The target was a MarR family transcriptional regulator from Dehalococcoidia.

Target sequence: MEYSEAYKWDPNDAASLLLMRSRRAIYKELEKAYFKIGISPEQAGVFDQIATKGKATISDITHRLLREPHTILGLINRMEANGLIFKEKDPDNHSMITISLTEKGYDVYWQMLEIRNNMVKPTSVLADDEREQLEKLLQKILDASLDRLGKYIGNKDAQ

Starting minibinder sequence: NLGAIRIGFKLLAKYLKQVQEKYGVTAEEVAKGFREALPEVLRDVEEYLRKNGGELPPAQFAAHAVDLQSRVAARMKAISEAR

Backbone model:
């Protein structure tokens, strides 16, 4: 895609504005729901990443949350200070730090899953075919944006 | 991972006790609900294991355990409302 005046960011681009507003609205629903157990939607994302394989690296979490590494490190340090996670060196690669849940972390994660199971899923208002198509469209948008970010972050071999 | 499994069972026991207290049902009613729900959840776990090379990550164990709690809770809610 070329960046020309014909493709300028239009403040009236309804699809893009609705996408961002929808994400913000869903984020507020999650924030409200998780408030009673004292976690943020970002922390919930960390839990999900760790729980996927039982442990996670900073890189894994960074890729999941699409946030700057220093922001992720700060989030992780706060979760560790609250007793939710612990760090350890990978036994097979001592230069790699893995992150796992503590017993308290599993308890909070259990409560998080229970809250999520009792929430209306954001896409439940869609028919099955609409949900399937939305996934494809969102994936296309995401892939294109990540590709542009790679070119801006110094991917000299981009093509 | 035996440690994550042990923690999961400890939490399941804790939350089933809370279900019992919330709905004012007997321990025997909870145990019956557990026995009825457990085979359904174990079938799902077996299917997951078959599809995923015999591995059950802690997240999947936790998800199935929460599902089991939810199924028991639904049964206890029904008993409570029928009274």
């Amino acid at each position: 895609m070329e960046y020309s005046e014909a493709y300028k960011w239009d403040p009236n681009d309804a699809a893009s504005l609705l996408l961002m507003r929808s994400r913000r609205a869903i984020y507020k629903e999650l924030e409200k729901a998780y408030f009673k157990i004292g976690i943020s939607p970002e922390q919930a994302g960390v839990f999900d990443q760790i729980a996927t394989k039982g442990k996670a690296t900073i890189s894994d979490i960074t890729h999941r949350l699409l946030r700057e590494p220093h922001t992720i490190l700060g989030l992780i340090n706060r979760m560790e200070a609250n007793g939710l996670i612990f760090k350890e060196k990978d036994p097979d690669n001592h230069s790699m730090i893995t992150i796992s849940l503590t017993e308290k972390g599993y308890d909070v994660y259990w409560q998080m899953l229970e809250i999520r199971n009792n929430m209306v899923k954001p896409t439940s208002v869609l028919a099955d075919d609409e949900r399937e198509q939305l996934e494809k469209l969102l994936q296309k948008i995401l892939d294109a944006s990540l590709d542009r970010l790679g070119k801006y972050i110094g991917n000299k071999d981009a093509q | 991972n035996l440690g994550a499994i042990r923690i999961g069972f400890k939490l399941l026991a804790k939350y089933l006790k809370q279900v019992q207290e919330k709905y004012g049902v007997t321990a025997e009613e909870v145990a019956k609900g557990f026995r009825e729900a457990l085979p359904e959840v174990l079938r799902d776990v077996e299917e997951y294991l078959r599809k995923n090379g015999g591995e059950l990550p802690p997240a999947q164990f936790a998800a199935h355990a929460v599902d089991l709690q939810s199924r028991v809770a639904a049964r206890m809610k029904a008993i409570s409302e029928a009274r």

All structures were predicted, and each effect came from comparing modelled interfaces rather than from measurement.

The first variant carried G3R, and computed binding went up sharply. G3, in the binder's first helix, had made no consistent contact with the target. The arginine reached across to rest on target F86 and hydrogen-bond to the backbone of target L101. Its long side chain, tipped with hydrogen-bond donors, probably supplied an anchor where glycine could offer none. This variant became the incumbent, the design against which the next was judged.

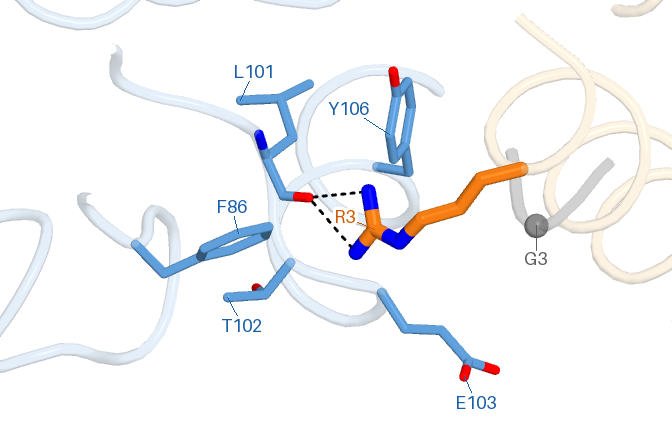
G3R is shown with the old residue in gray, the new side chain in orange and nearby target residues, including F86 and L101, in blue. Each close-up shows one of several predicted models, with close polar atoms joined by dashes; the description keeps to bonds found in a majority of the models.

With K10M, predicted binding was much weaker, and the swap was dropped. K10, also in helix 1, had lain against target E103 and formed a salt bridge with it. Methionine has a similar reach but no charge, so the loss of that pairing was the likely cause, although the variant could not be placed reliably on the target.

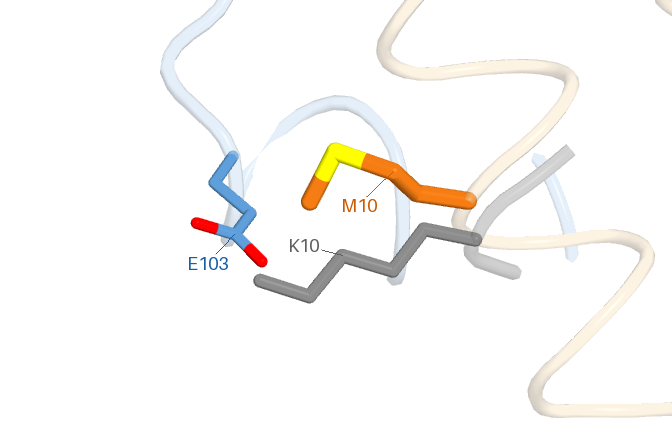
The K10M swap is shown beside target E103.

P58I/A65L, a pair of swaps in helix 3, came out ahead in the prediction and became the incumbent. Binder P58 had rested on target K53 and G54, whereas isoleucine only grazed the target's A51 to G54 stretch and Y106. Binder L65 met target W110, as the alanine had. A larger hydrophobic side chain may have covered the indole ring better, but neither swap was tested alone, so the gain belonged to the pair.

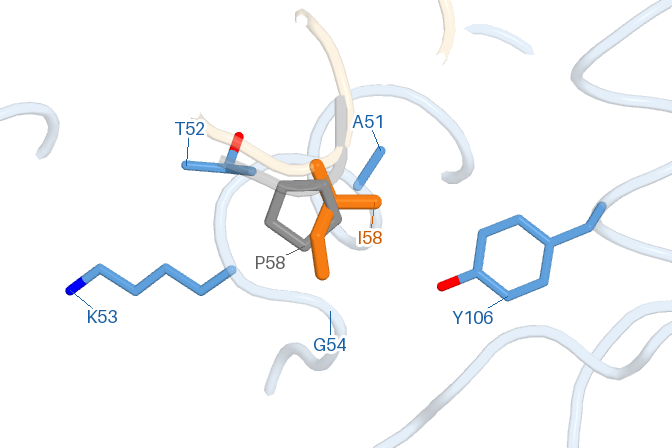
P58I is shown with target A51, T52, K53, G54 and Y106.

N1T/Y15N was expected to be a far weaker binder and was not kept. Binder N1 had merely brushed target G54, while Y15 in helix 1 had hydrogen-bonded to target D107 and leaned on both D107 and W110. No dependable model of the new complex emerged. Asparagine lacks the reach and ring of tyrosine, which made Y15N the likelier cause, though its effect was not separated from that of N1T.

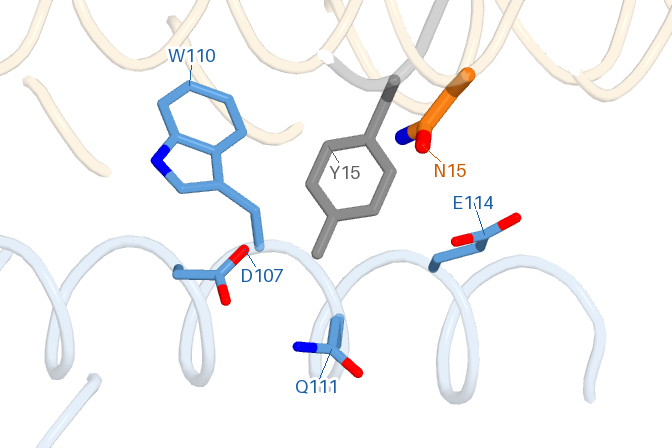
Y15N is shown near target D107, W110, Q111 and E114.

The swap L11A sent computed binding steeply down, so the leucine stayed. From helix 1, L11 had nestled against target Y106, D107 and W110. The variant's position on the target was uncertain, but a methyl group was presumably too small to fill the space beside those aromatic rings.

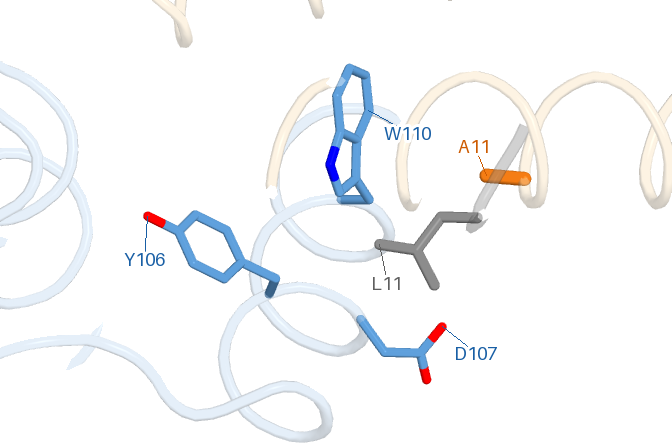
L11A is shown facing target Y106, D107 and W110.

R3F/P57Y came out behind in the prediction and was set aside. Binder F3 settled against target Y106, giving up the arginine's contact with target F86 and its hydrogen bond to the L101 backbone. In the binder loop before helix 3, tyrosine at position 57 skimmed target T52 just as proline had. The contacts therefore pointed to position 3, where a phenyl ring could not donate the hydrogen bond, without excluding a role for P57Y.

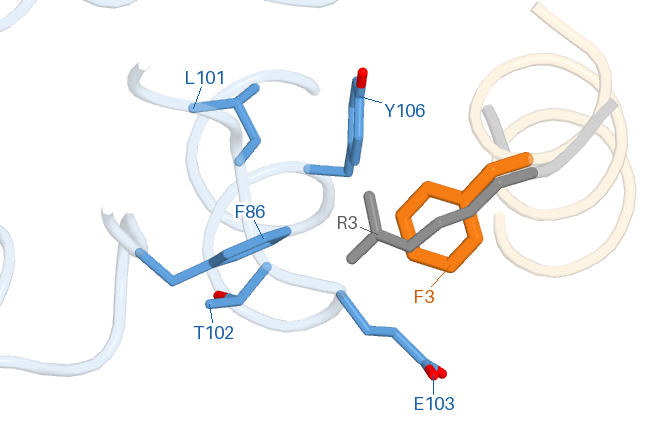
R3F is shown among target residues including F86, L101 and Y106.

Predicted binding was weaker with I7V, and the incumbent stood. I7 in helix 1 had touched both E103 and Y106 of the target, but valine reached only Y106. As both side chains are branched and hydrophobic, the extra carbon of isoleucine seemed to matter for spanning the gap to E103.

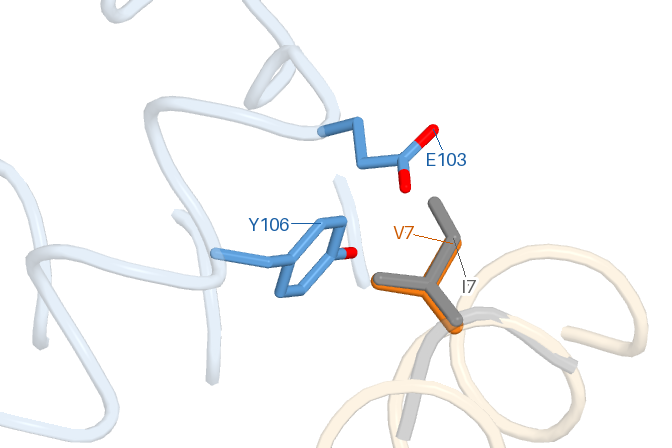
I7V is shown with target E103 and Y106.

A63V left computed binding essentially unchanged and was not adopted. In helix 3, valine turned the alanine's glancing approach to target L113 into direct packing. The contacts did not explain why this brought no gain.

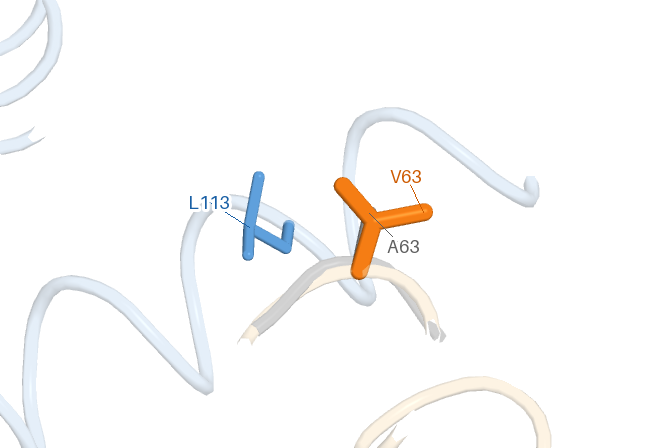
A63V is shown next to target L113.

Y15R/I58M was expected to hurt binding badly and was discarded. Binder R15 stayed against target W110 and formed salt bridges with target D107 and E114, replacing the tyrosine's hydrogen bond and packing with D107. Binder M58 came to rest on target A51, while binder A62 lost its contact with target Y109. Salt bridges carry a cost in stripping water from charged groups, and these may have been a poor exchange for the aromatic ring. The disturbance in helix 3 could also have contributed.

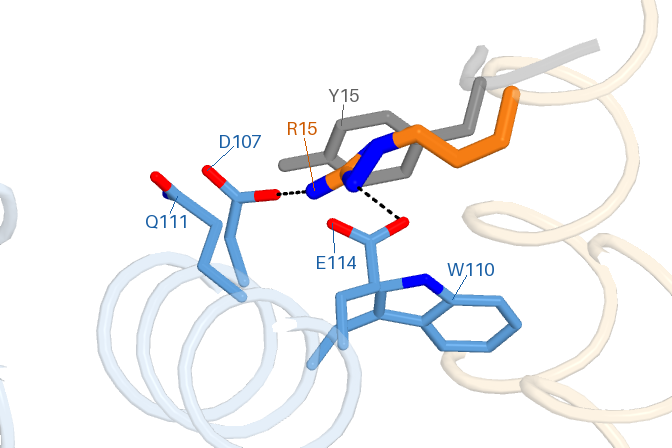
Y15R is shown with target D107, W110, Q111 and E114.

The variant R3L/L12M fell far behind in the prediction, and neither swap was retained. In the incumbent, R3 had engaged target F86 and L101, and L12, further along helix 1, had lain against target W110. The new complex was too uncertain for its contacts to be read. Like glycine and phenylalanine, leucine offers no side-chain hydrogen bond at position 3, which fitted a preference for arginine, but the methionine may have added to the loss.

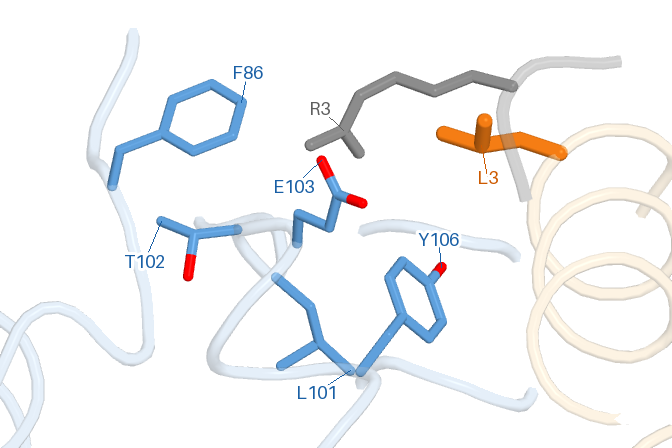
R3L is shown near target F86, L101, T102, E103 and Y106.

For L11R/V66M, predicted binding was far weaker, leaving the incumbent in place. Binder R11 kept contact with target W110 and formed salt bridges with D107 and E114, but no longer met Y106. In helix 3, M66 retained target L113 and E114 and traded W110 for N117. The whole binder shifted, so that its N1 hydrogen-bonded to target Y106, its I58 met Y109 and its F61 met W110. Meanwhile, binder K10 and K14 lost their salt bridges to target E103 and D107, and binder L12 left W110. A charge at a hydrophobic position plausibly forced this rearrangement, although the two swaps could not be disentangled.

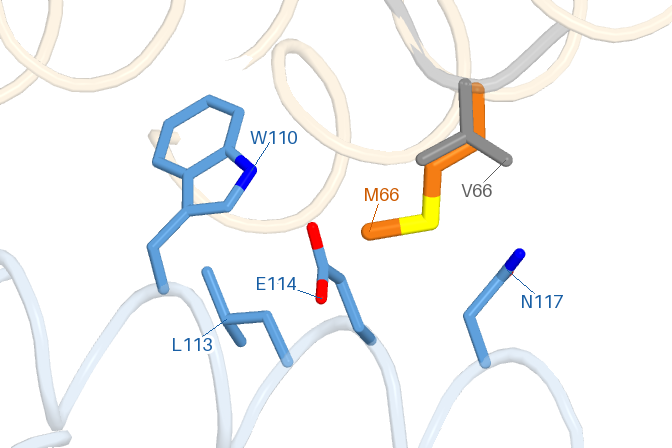
V66M is shown with target W110, L113, E114 and N117, with the old binder superimposed on the new pose.

A62L was expected to be a stronger binder and took over as the incumbent. Alanine at this helix 3 position had reached only target Y109, whereas leucine lay against both Y106 and Y109. Binder A59 also gained a contact with Y109. The larger side chain probably filled spare room beside the tyrosines, whose rings make good partners for an aliphatic group.

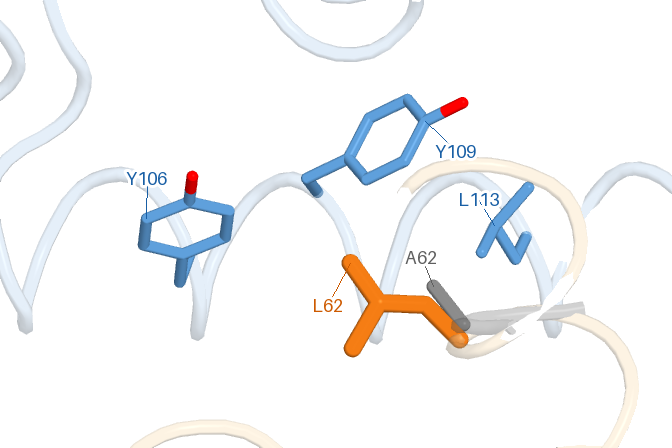
A62L is shown with target Y106, Y109 and L113.

I58V finished about level in the prediction, so isoleucine was kept. In the latest incumbent, I58 rested on target K53, and valine rested on target A51 instead. This part of helix 3 appeared to accept either branched side chain, with no clear preference between the contacts.

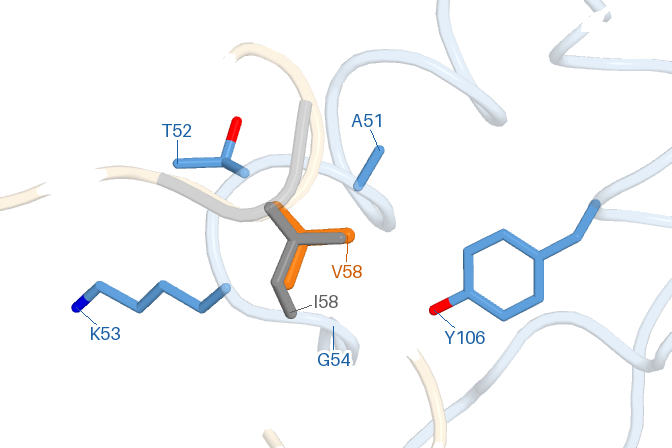
I58V is shown alongside target A51 to G54 and Y106.

Computed binding dropped heavily with Q69F, which was rejected. Q69 in helix 3 had hydrogen-bonded to target W110 and E114 while also lying against W110. The variant had no trustworthy placement on the target. Phenylalanine can stack with tryptophan but cannot reproduce an amide's hydrogen bonds, so their loss, perhaps together with the added bulk, was the probable cause.

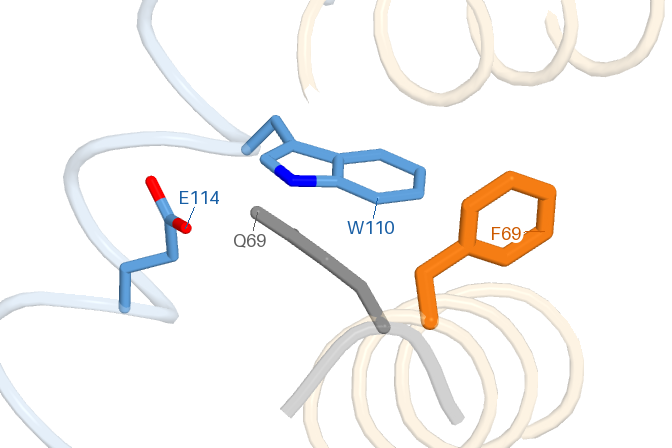
Q69F is shown with target W110 and E114, with the variant superimposed on the earlier design's pose.

V66A was expected to hurt binding and was not carried forward. Binder V66 had fitted against target W110, L113 and E114, of which alanine kept only W110. A helical turn away, binder Q69 also lost its packing on W110 and its hydrogen bonds to W110 and E114. Valine thus seemed both to cover this patch and to support the seating of the glutamine.

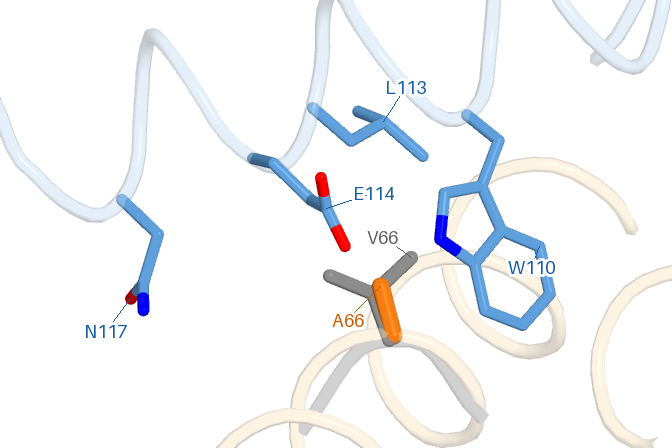
V66A is shown facing target W110, L113, E114 and N117.

P57Q made no appreciable difference to predicted binding, and proline remained. Glutamine in this binder loop made fuller contact with target T52, and binder R6 gained a salt bridge to target E103, but binder A59 lost touch with target Y109. These changes may have offset one another, or each may have mattered little.

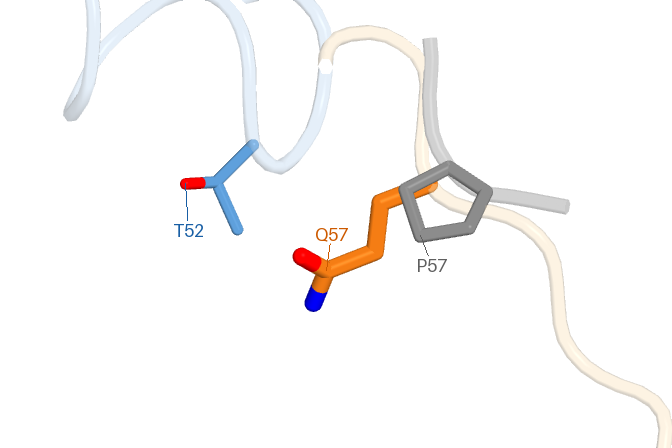
P57Q is shown beside target T52.

The best design overall was G3R/P58I/A62L/A65L. Its interface was modelled with confidence, and its predicted binding was far stronger than that of the starting design.

Final minibinder sequence: NLRAIRIGFKLLAKYLKQVQEKYGVTAEEVAKGFREALPEVLRDVEEYLRKNGGELPIAQFLAHLVDLQSRVAARMKAISEAR

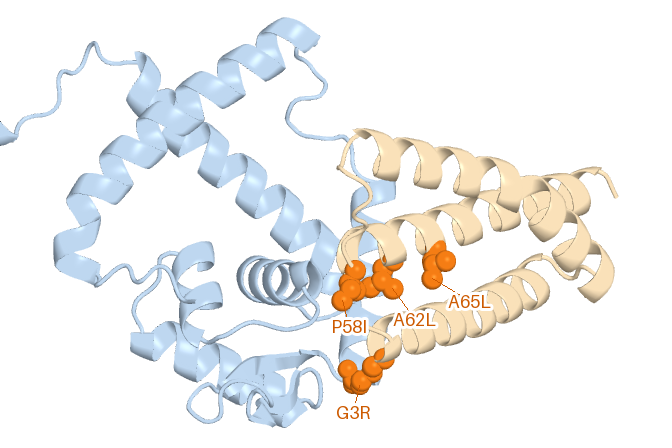
The whole final complex is shown with the target in pale blue, the binder in pale orange and the side chains that differ from the start as orange spheres.

Taken together, the predictions favored a binder whose first and third helices covered target Y106, Y109, W110 and L113 with aliphatic side chains of sufficient size. Single swaps supported isoleucine at binder position 7, leucine at 11 and 62, and valine at 66, each over a smaller residue. Binder I58 and L65 were supported only as a pair. Binder positions 57, 58 and 63 looked more permissive, since glutamine at the first and valine at either of the others changed little.

Around that hydrophobic center, the predictions favored specific polar side chains on the binder: arginine at 3 to reach target F86 and the L101 backbone, lysine at 10 to pair with target E103, and glutamine at 69 to hydrogen-bond to target W110 and E114. Binder Y15 and K14 both engaged target D107, though the former was changed only in double swaps and the latter never. The changes to avoid were trimming the central side chains and replacing polar anchors with hydrophobic ones. Arginine at binder position 11 or 15 also looked unpromising, as the double swaps containing it came out far behind in the prediction despite their new salt bridges.